Scientist: The target is Addiction module antitoxin.

Target sequence: MTSIYWTPEATQDRDDIYNWIDADNPSAAADLDELIEQKAAALAPHPALGRPGRVAGTRELVVHRNYVLVYDVAGDAVRILRVLHARRQWPAITATRDPPERSDD

Starting binder: MKLTEEEKEKILRVMARRLEEAKEMGEEAVERVINLVKRVLSSMSIEDLEKMKELAAKMAKESGNYYYELLYRMAKRALEKKKAAQ

Backbone model:
């Protein structure tokens, strides 16, 4: 049986998204949160539903045109690693810089 | 901005589900979702909070679901805090 686990980081992302939308549109915040949950739950029976992610070993599932779930498959569990907003770096992620090609200097 | 009764019920259902999910994940997850719920309720007008409280009580009574009872208490406290701040 495949289970869905939310990392602390993904839970934080989900809460931040809720708060950001709720400030202007509480109903839309609730709608999006429900959609996020539904899309994550769909990964249990279909862990390959998303596309290969930009980070090796991860996959990405589009939830909404502006939101993506980043996840991996670890044994019999799907781990939701992040929930990203496509138009913003949220959370601000500069620590994921690749080892620089600059080292070939 | 004025929320319809249907929208308020939807918000309550989503929050009850988030609390139920968090219980499966442990105490830290529950604390995070409780704080989320507090923030959401604190952003509502007094009028909306009064209706949220009434709806949560009704939904708790109809379902027997502990999380609607918890949401009722949280809405009541948020309402009390907002009235005290006037």
């Amino acid at each position: 049986m495949t289970s869905i686990y939310w990392t602390p980081e993904a839970t934080q992302d989900r809460d931040d998204i809720y708060n950001w939308i709720d400030a202007d549109n509480p109903s839309a915040a609730a709608d999006l949160d429900e959609l996020i949950e539904q899309k994550a739950a769909a990964l249990a029976p279909h862990p390959a539903l998303g596309r290969p992610g930009r980070v090796a070993g991860t996959r990405e599932l589009v939830v909404h045109r502006n939101y993506v779930l980043v996840y991996d498959v670890a044994g019999d569990a799907v781990r939701i690693l992040r929930v990203l907003h496509a138009r913003r770096q949220w959370p601000a992620i500069t620590a994921t810089r690749d080892p620089p090609e600059r080292s070939d200097d | 901005m004025k929320l319809t009764e249907e929208e308020k019920e939807k918000i309550l259902r989503v929050m009850a589900r988030r609390l139920e999910e968090a219980k499966e994940m442990g105490e830290e997850a529950v604390e995070r979702v409780i704080n989320l719920v507090k923030r959401v309720l604190s952003s509502m007008s007094i009028e909306d909070l009064e209706k949220m409280k009434e709806l949560a009580a009704k939904m708790a009574k109809e379902s027997g679901n502990y999380y609607y009872e918890l949401l009722y208490r949280m809405a009541k406290r948020a309402l009390e805090k907002k009235k005290a701040a006037q």

Colleague: All structures and binding outcomes here come from computer predictions, not measurements.

Scientist: What does L36F+R39E do to the binder?

Colleague: It underperforms the starting design badly in silico. In helix 2, Leu36 packs against target Tyr18 and Arg39 against target Asn19. The variant has no reliable pose, but extra bulk or a new negative charge near this acidic surface could be responsible.

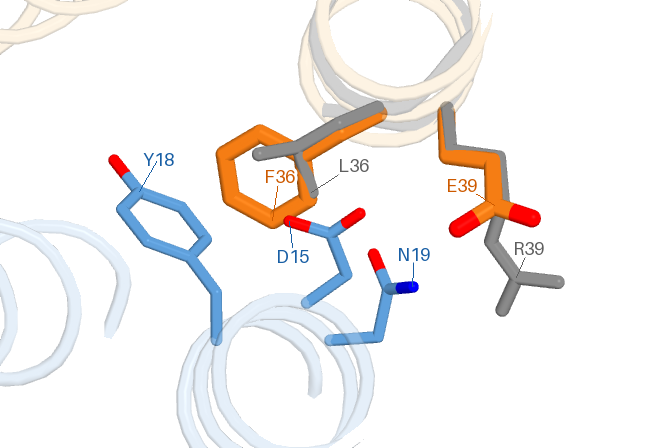
L36F+R39E near target Asp15, Tyr18 and Asn19, with old side chains gray, new ones orange and target residues blue. The close-ups each come from a single predicted structure, whose polar contacts are dashed; a bond that most other predictions lack is treated as absent in the text.

Scientist: And K10S+L36F?

Colleague: This also underperforms heavily in silico, and its placement is uncertain. Lys10, in helix 1, hydrogen-bonds to target Ser27 and forms a salt bridge with target Asp31. Serine cannot supply that charge, though Phe36 may contribute too.

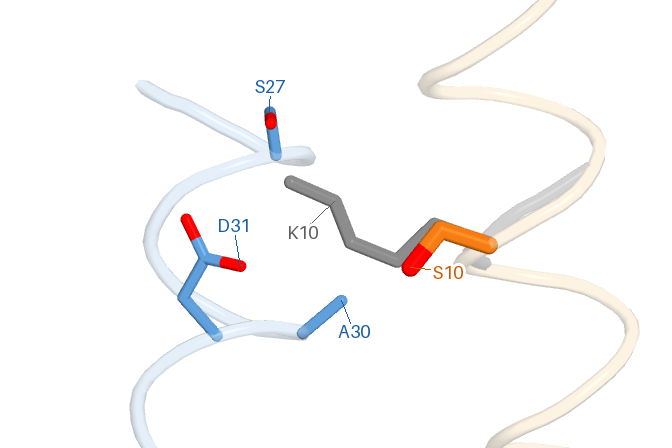
K10S beside target Ser27, Ala30 and Asp31.

Scientist: What about M15I+M25L+R32F?

Colleague: In silico it underperforms by a wide margin, without a dependable pose. The binder's Met25 rests on target Trp6, while Met15 and Arg32 only graze the target. Phenylalanine may be a poor neighbor for target Asp15, but the three effects cannot be separated.

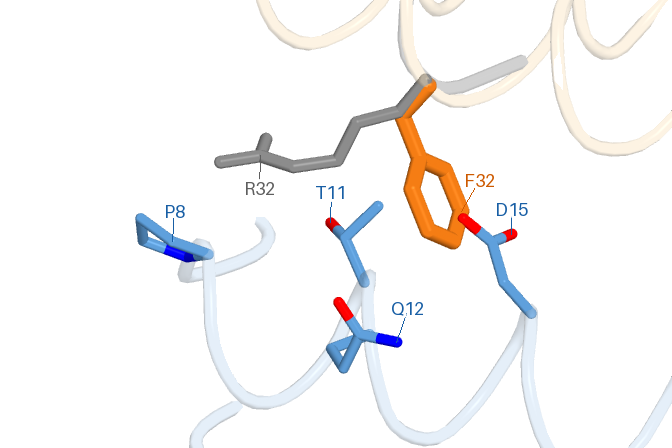
R32F near target Pro8, Thr11, Gln12 and Asp15.

Scientist: How does E7Q+V40R fare?

Colleague: It greatly outperforms the start in silico and becomes the current lead. Val40 packs against target Tyr18 and Asp22, whereas Arg40 forms a salt bridge with Asp22 and reaches Pro26. Gln7 hydrogen-bonds to target Ser27 as Lys10 gives up that bond. Elsewhere, Lys10 pairs with target Glu34 and Arg32 with target Asp15. Both mutations make the binder more positive, which plausibly suits these acids.

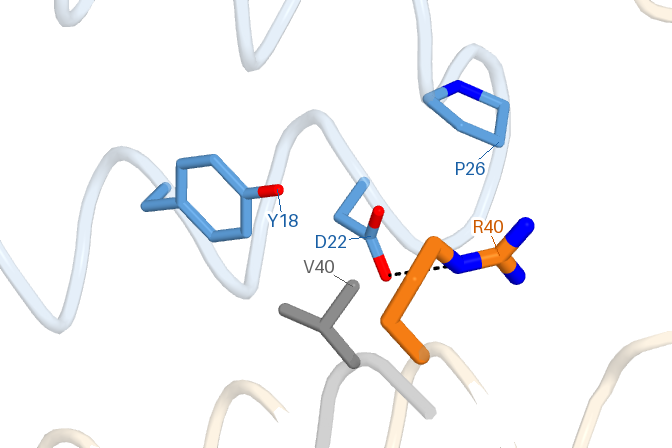
V40R with target Tyr18, Asp22 and Pro26.

Scientist: Building on that, M1L+V14W+R40M?

Colleague: It severely underperforms the current lead in silico, and no trustworthy pose emerges. Met1 is peripheral, but Val14 sits against target Ala30 and Asp33, where tryptophan may not fit. Methionine at 40 also forfeits the salt bridge to target Asp22.

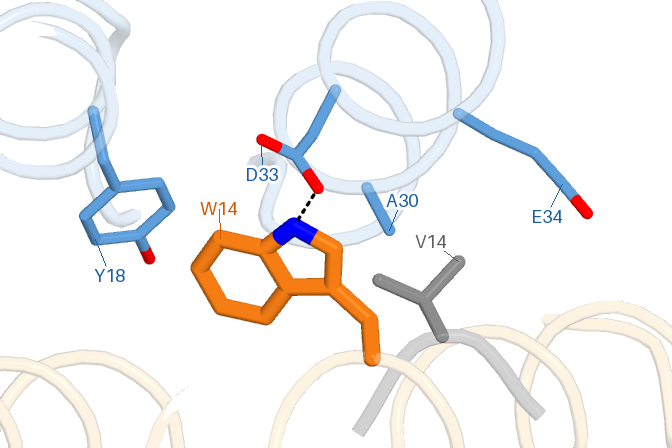
V14W among target Tyr18, Ala30, Asp33 and Glu34.

Scientist: What happens with L36M+R40Q?

Colleague: The variant underperforms sharply in silico, with its binding mode unresolved. In the current lead, Leu36 lies against target Asp15 and Asn19. Methionine there is more flexible, and neutral Gln40 cannot form a salt bridge with target Asp22. Either could matter.

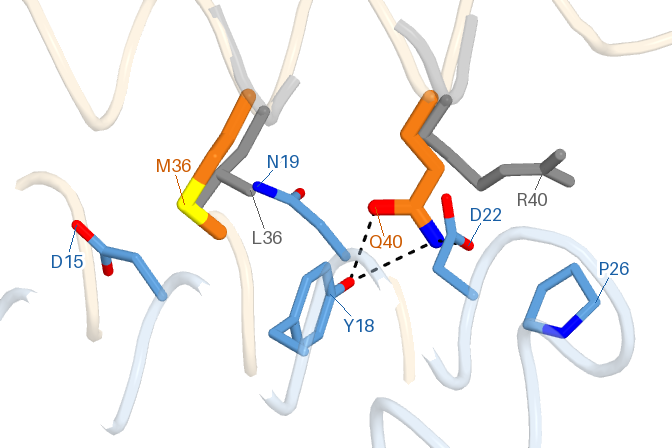
L36M+R40Q near target Asp15, Tyr18, Asn19 and Asp22.

Scientist: And K8L+L36I?

Colleague: It roughly matches the current lead in silico and is not kept. Position 8 makes no lasting target contact either way. Ile36 retains leucine's contacts and adds target Tyr18, while Arg13 replaces Lys10 as the partner of target Glu34. Isoleucine appears tolerated.

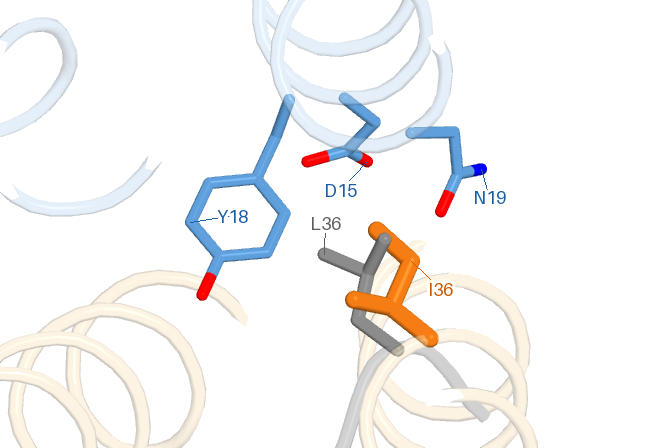
L36I against target Asp15, Tyr18 and Asn19.

Scientist: How about K10L+V14T?

Colleague: That pair underperforms markedly in silico and cannot be placed with confidence. Leucine cannot reproduce Lys10's salt bridges to target Asp31 and Glu34. Threonine preserves Val14's shape but brings a hydroxyl to the contact with target Ala30, which may also be costly.

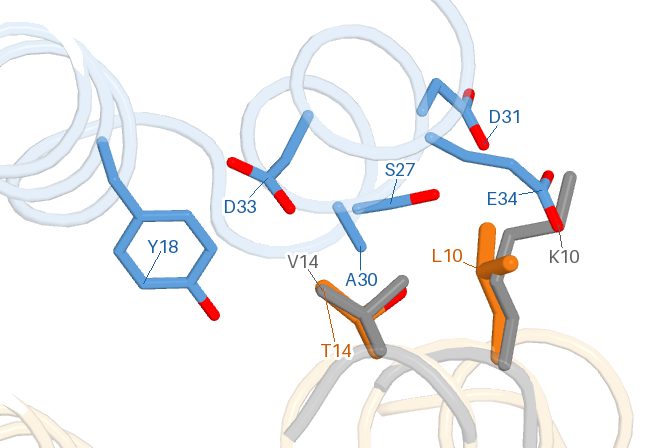
K10L+V14T near target Ala30, Asp31, Asp33 and Glu34.

Scientist: What comes of Q7R+E21S+L36A?

Colleague: It underperforms considerably in silico. Arg7 keeps the hydrogen bond to target Ser27 and adds a salt bridge to Asp31. However, Ser21 loses glutamate's pairing with target Arg14, and Ala36 only brushes target Asn19. Shortening those side chains may cost more than the new bridge offers.

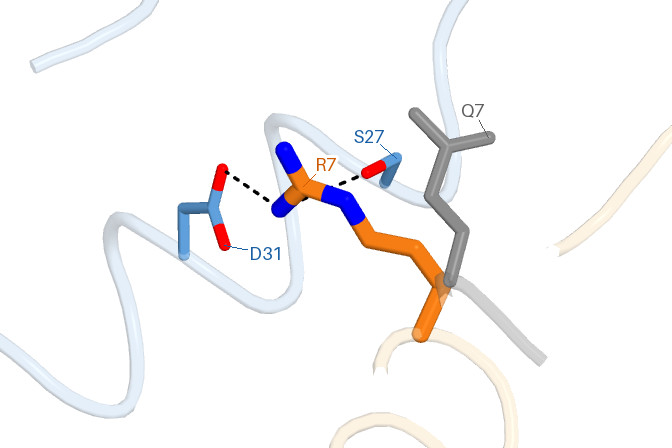
Q7R beside target Ser27 and Asp31.

Scientist: And R17N+E21D?

Colleague: In silico this underperforms drastically, leaving the pose in doubt. The binder's Arg17 pairs with target Asp33 and packs on Glu37, while its Glu21 pairs with target Arg14. Asparagine removes a charge, and both replacements may be too short to reach.

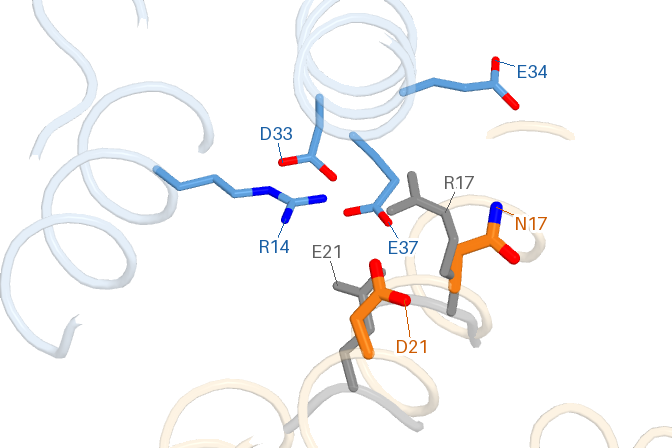
R17N+E21D near target Arg14, Asp33, Glu34 and Glu37.

Scientist: What does K10R+R39T+R40K give?

Colleague: It underperforms steeply in silico, with no convincing pose. Lys10 and Arg40 both form salt bridges to the target, and their replacements stay positive, so side-chain geometry may matter. Thr39 also removes a charge, although Arg39 hardly meets target Asn19.

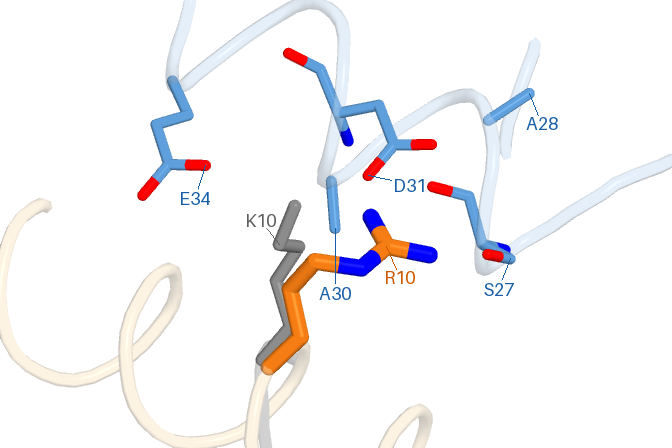
K10R near target Ser27, Ala30, Asp31 and Glu34.

Scientist: What about M25Y+L36Y?

Colleague: The variant underperforms badly in silico. Met25 nestles against target Trp6 and Thr11, and Leu36 against target Asp15 and Asn19. Aromatic rings might crowd either site, but the pose is too uncertain to tell.

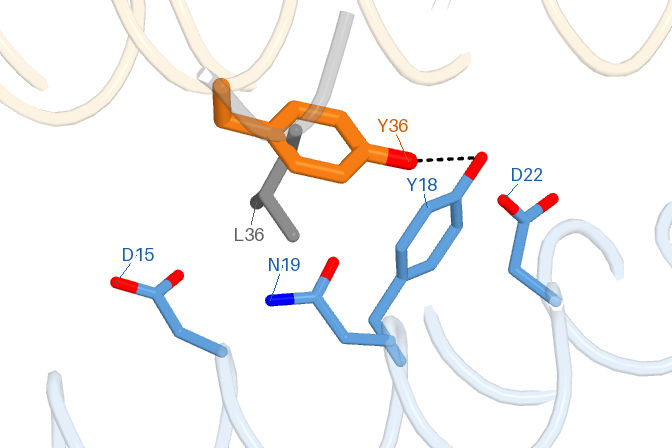
L36Y near target Asp15, Tyr18, Asn19 and Asp22.

Scientist: And M1F+L36N?

Colleague: It underperforms by a long way in silico. Phe1 gains packing on target Pro26, but Asn36 loses the contact with target Asp15 and scarcely reaches Asn19. This suggests that packing at the binder's tip cannot replace a hydrophobic side chain at 36.

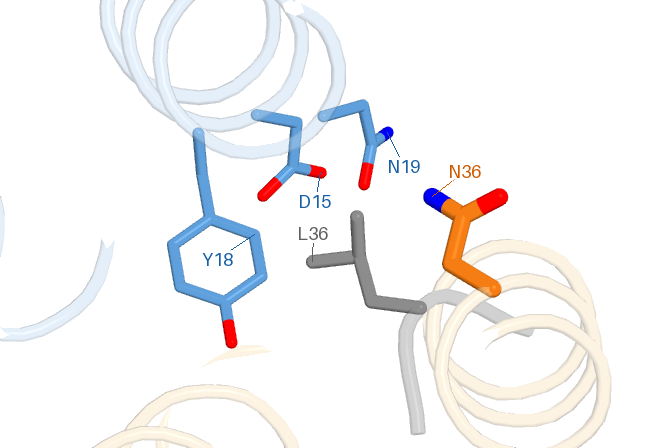
L36N beside target Asp15, Tyr18 and Asn19.

Scientist: How does I11L+E21K+M25H do?

Colleague: In silico it underperforms heavily and lacks a credible pose. Lys21 puts a positive charge where glutamate pairs with target Arg14, so repulsion is plausible. The other mutations could disturb Ile11's packing on target Pro26 and Met25's on target Trp6.

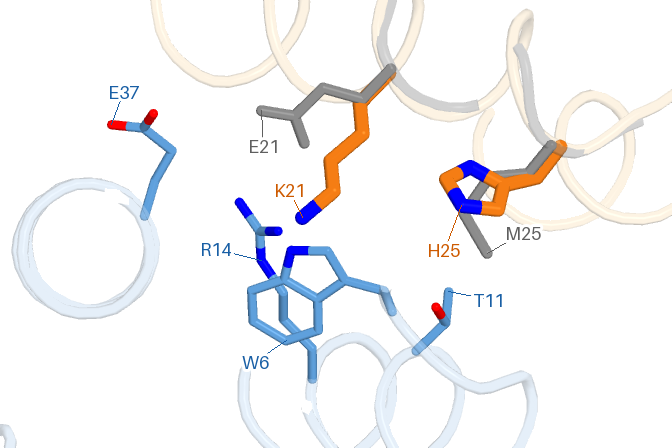
E21K+M25H near target Trp6, Thr11, Arg14 and Glu37.

Scientist: What about M15L+L36I+M52A?

Colleague: This clearly outperforms the current lead in silico and replaces it. Leu15 packs on target Tyr18, which Met15 only skims, and Ile36 engages that ring too. Arg13 gains a bridge to target Glu34, while position 52, in helix 3, stays off the interface. The earlier L36I variant only tied, so fuller packing around Tyr18 is a possible explanation, though no mutation is isolated.

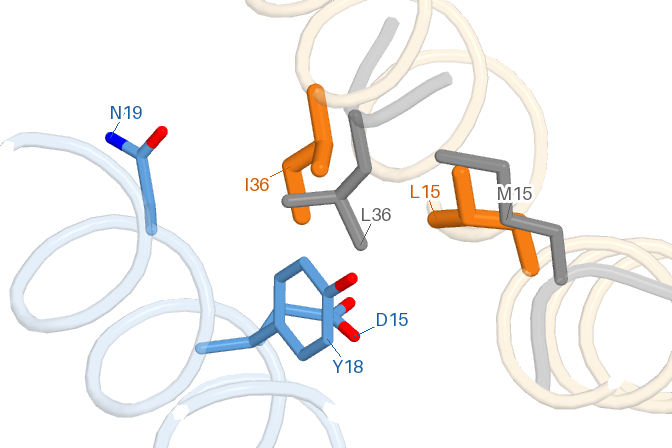
M15L+L36I around target Asp15, Tyr18 and Asn19.

Scientist: From there, L3H+R32M+I36H?

Colleague: It underperforms severely in silico, with no settled placement. Leu3 is marginal, but Met32 cannot keep arginine's salt bridge to target Asp15. His36 also introduces a polar ring where isoleucine fits against target Tyr18. Both are plausible causes.

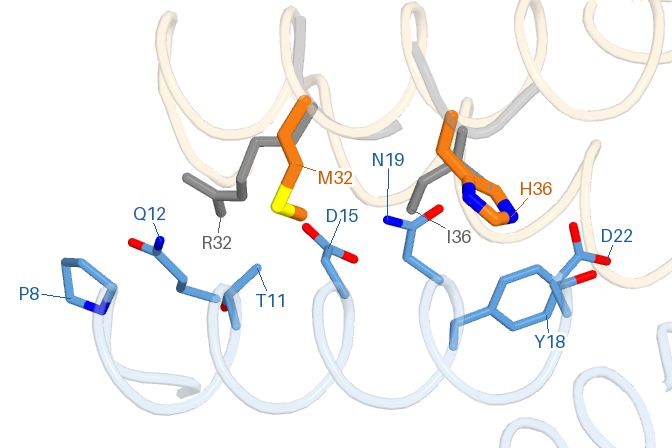
R32M+I36H near target Gln12, Asp15, Tyr18 and Asn19.

Scientist: And L3F+E21A?

Colleague: The pair underperforms substantially in silico. Phe3 packs more fully than leucine on target Pro26 and Ser27, but Ala21 loses touch with the target, including Arg14. Lys10's bridge to target Glu34 also goes. New bridges from Arg17 and Arg39 apparently do not compensate.

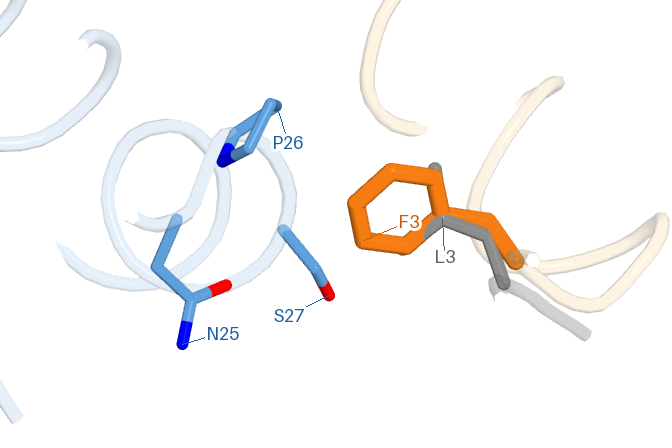
L3F beside target Asn25, Pro26 and Ser27.

Scientist: What does K2N+E21Q+V37A do?

Colleague: It plainly outperforms the current lead in silico and takes its place. Glu21 pairs with target Arg14 but also sits near the like-charged target Glu37. Gln21 gives up the bridge and hydrogen-bonds to Glu37, so keeping the length while dropping the charge may help. Arg32 also gains a hydrogen bond to target Gln12. Binder positions 2 and 37 make no steady target contact, though indirect effects remain possible.

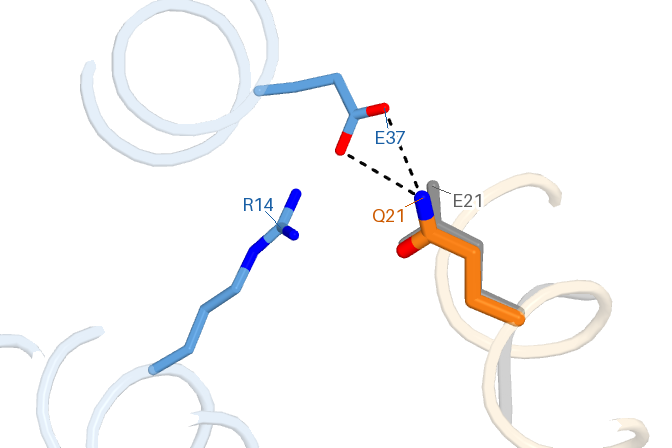
E21Q with target Arg14 and Glu37.

Scientist: Which design is best overall?

Colleague: That last variant, which far outperforms the start in silico and has a confidently predicted interface. It carries K2N+E7Q+M15L+E21Q+L36I+V37A+V40R+M52A.

Final binder: MNLTEEQKEKILRVLARRLEQAKEMGEEAVERVINIAKRRLSSMSIEDLEKAKELAAKMAKESGNYYYELLYRMAKRALEKKKAAQ

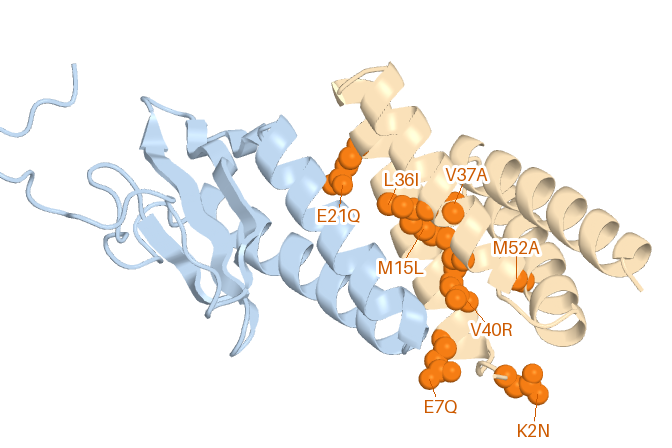
The final complex, with the target pale blue, the binder pale orange and side chains that differ from the start as orange spheres.

Scientist: So what does this target want from a binder?

Colleague: The predictions favor positive side chains along its acidic face: Lys10 for target Asp31 and Glu34, Arg13 for Glu34, Arg18 and Arg32 for Asp15, and Arg40 for Asp22, with Arg17 lying against Glu37. They favor glutamine at binder positions 7 and 21, hydrogen-bonding to target Ser27 and Glu37. Moderately sized hydrophobic residues supply the packing: Ile11 on target Pro26, Val14 on Ala30, Met25 near Pro8, and Ile36, perhaps helped by Leu15, on Tyr18.

They disfavor aromatic, polar or tiny residues at 36, a bulky residue at 14, short or positive ones at 21, and replacing Lys10 or Arg40, even with the same charge. Every variant combines mutations, so these preferences for individual positions remain inferences.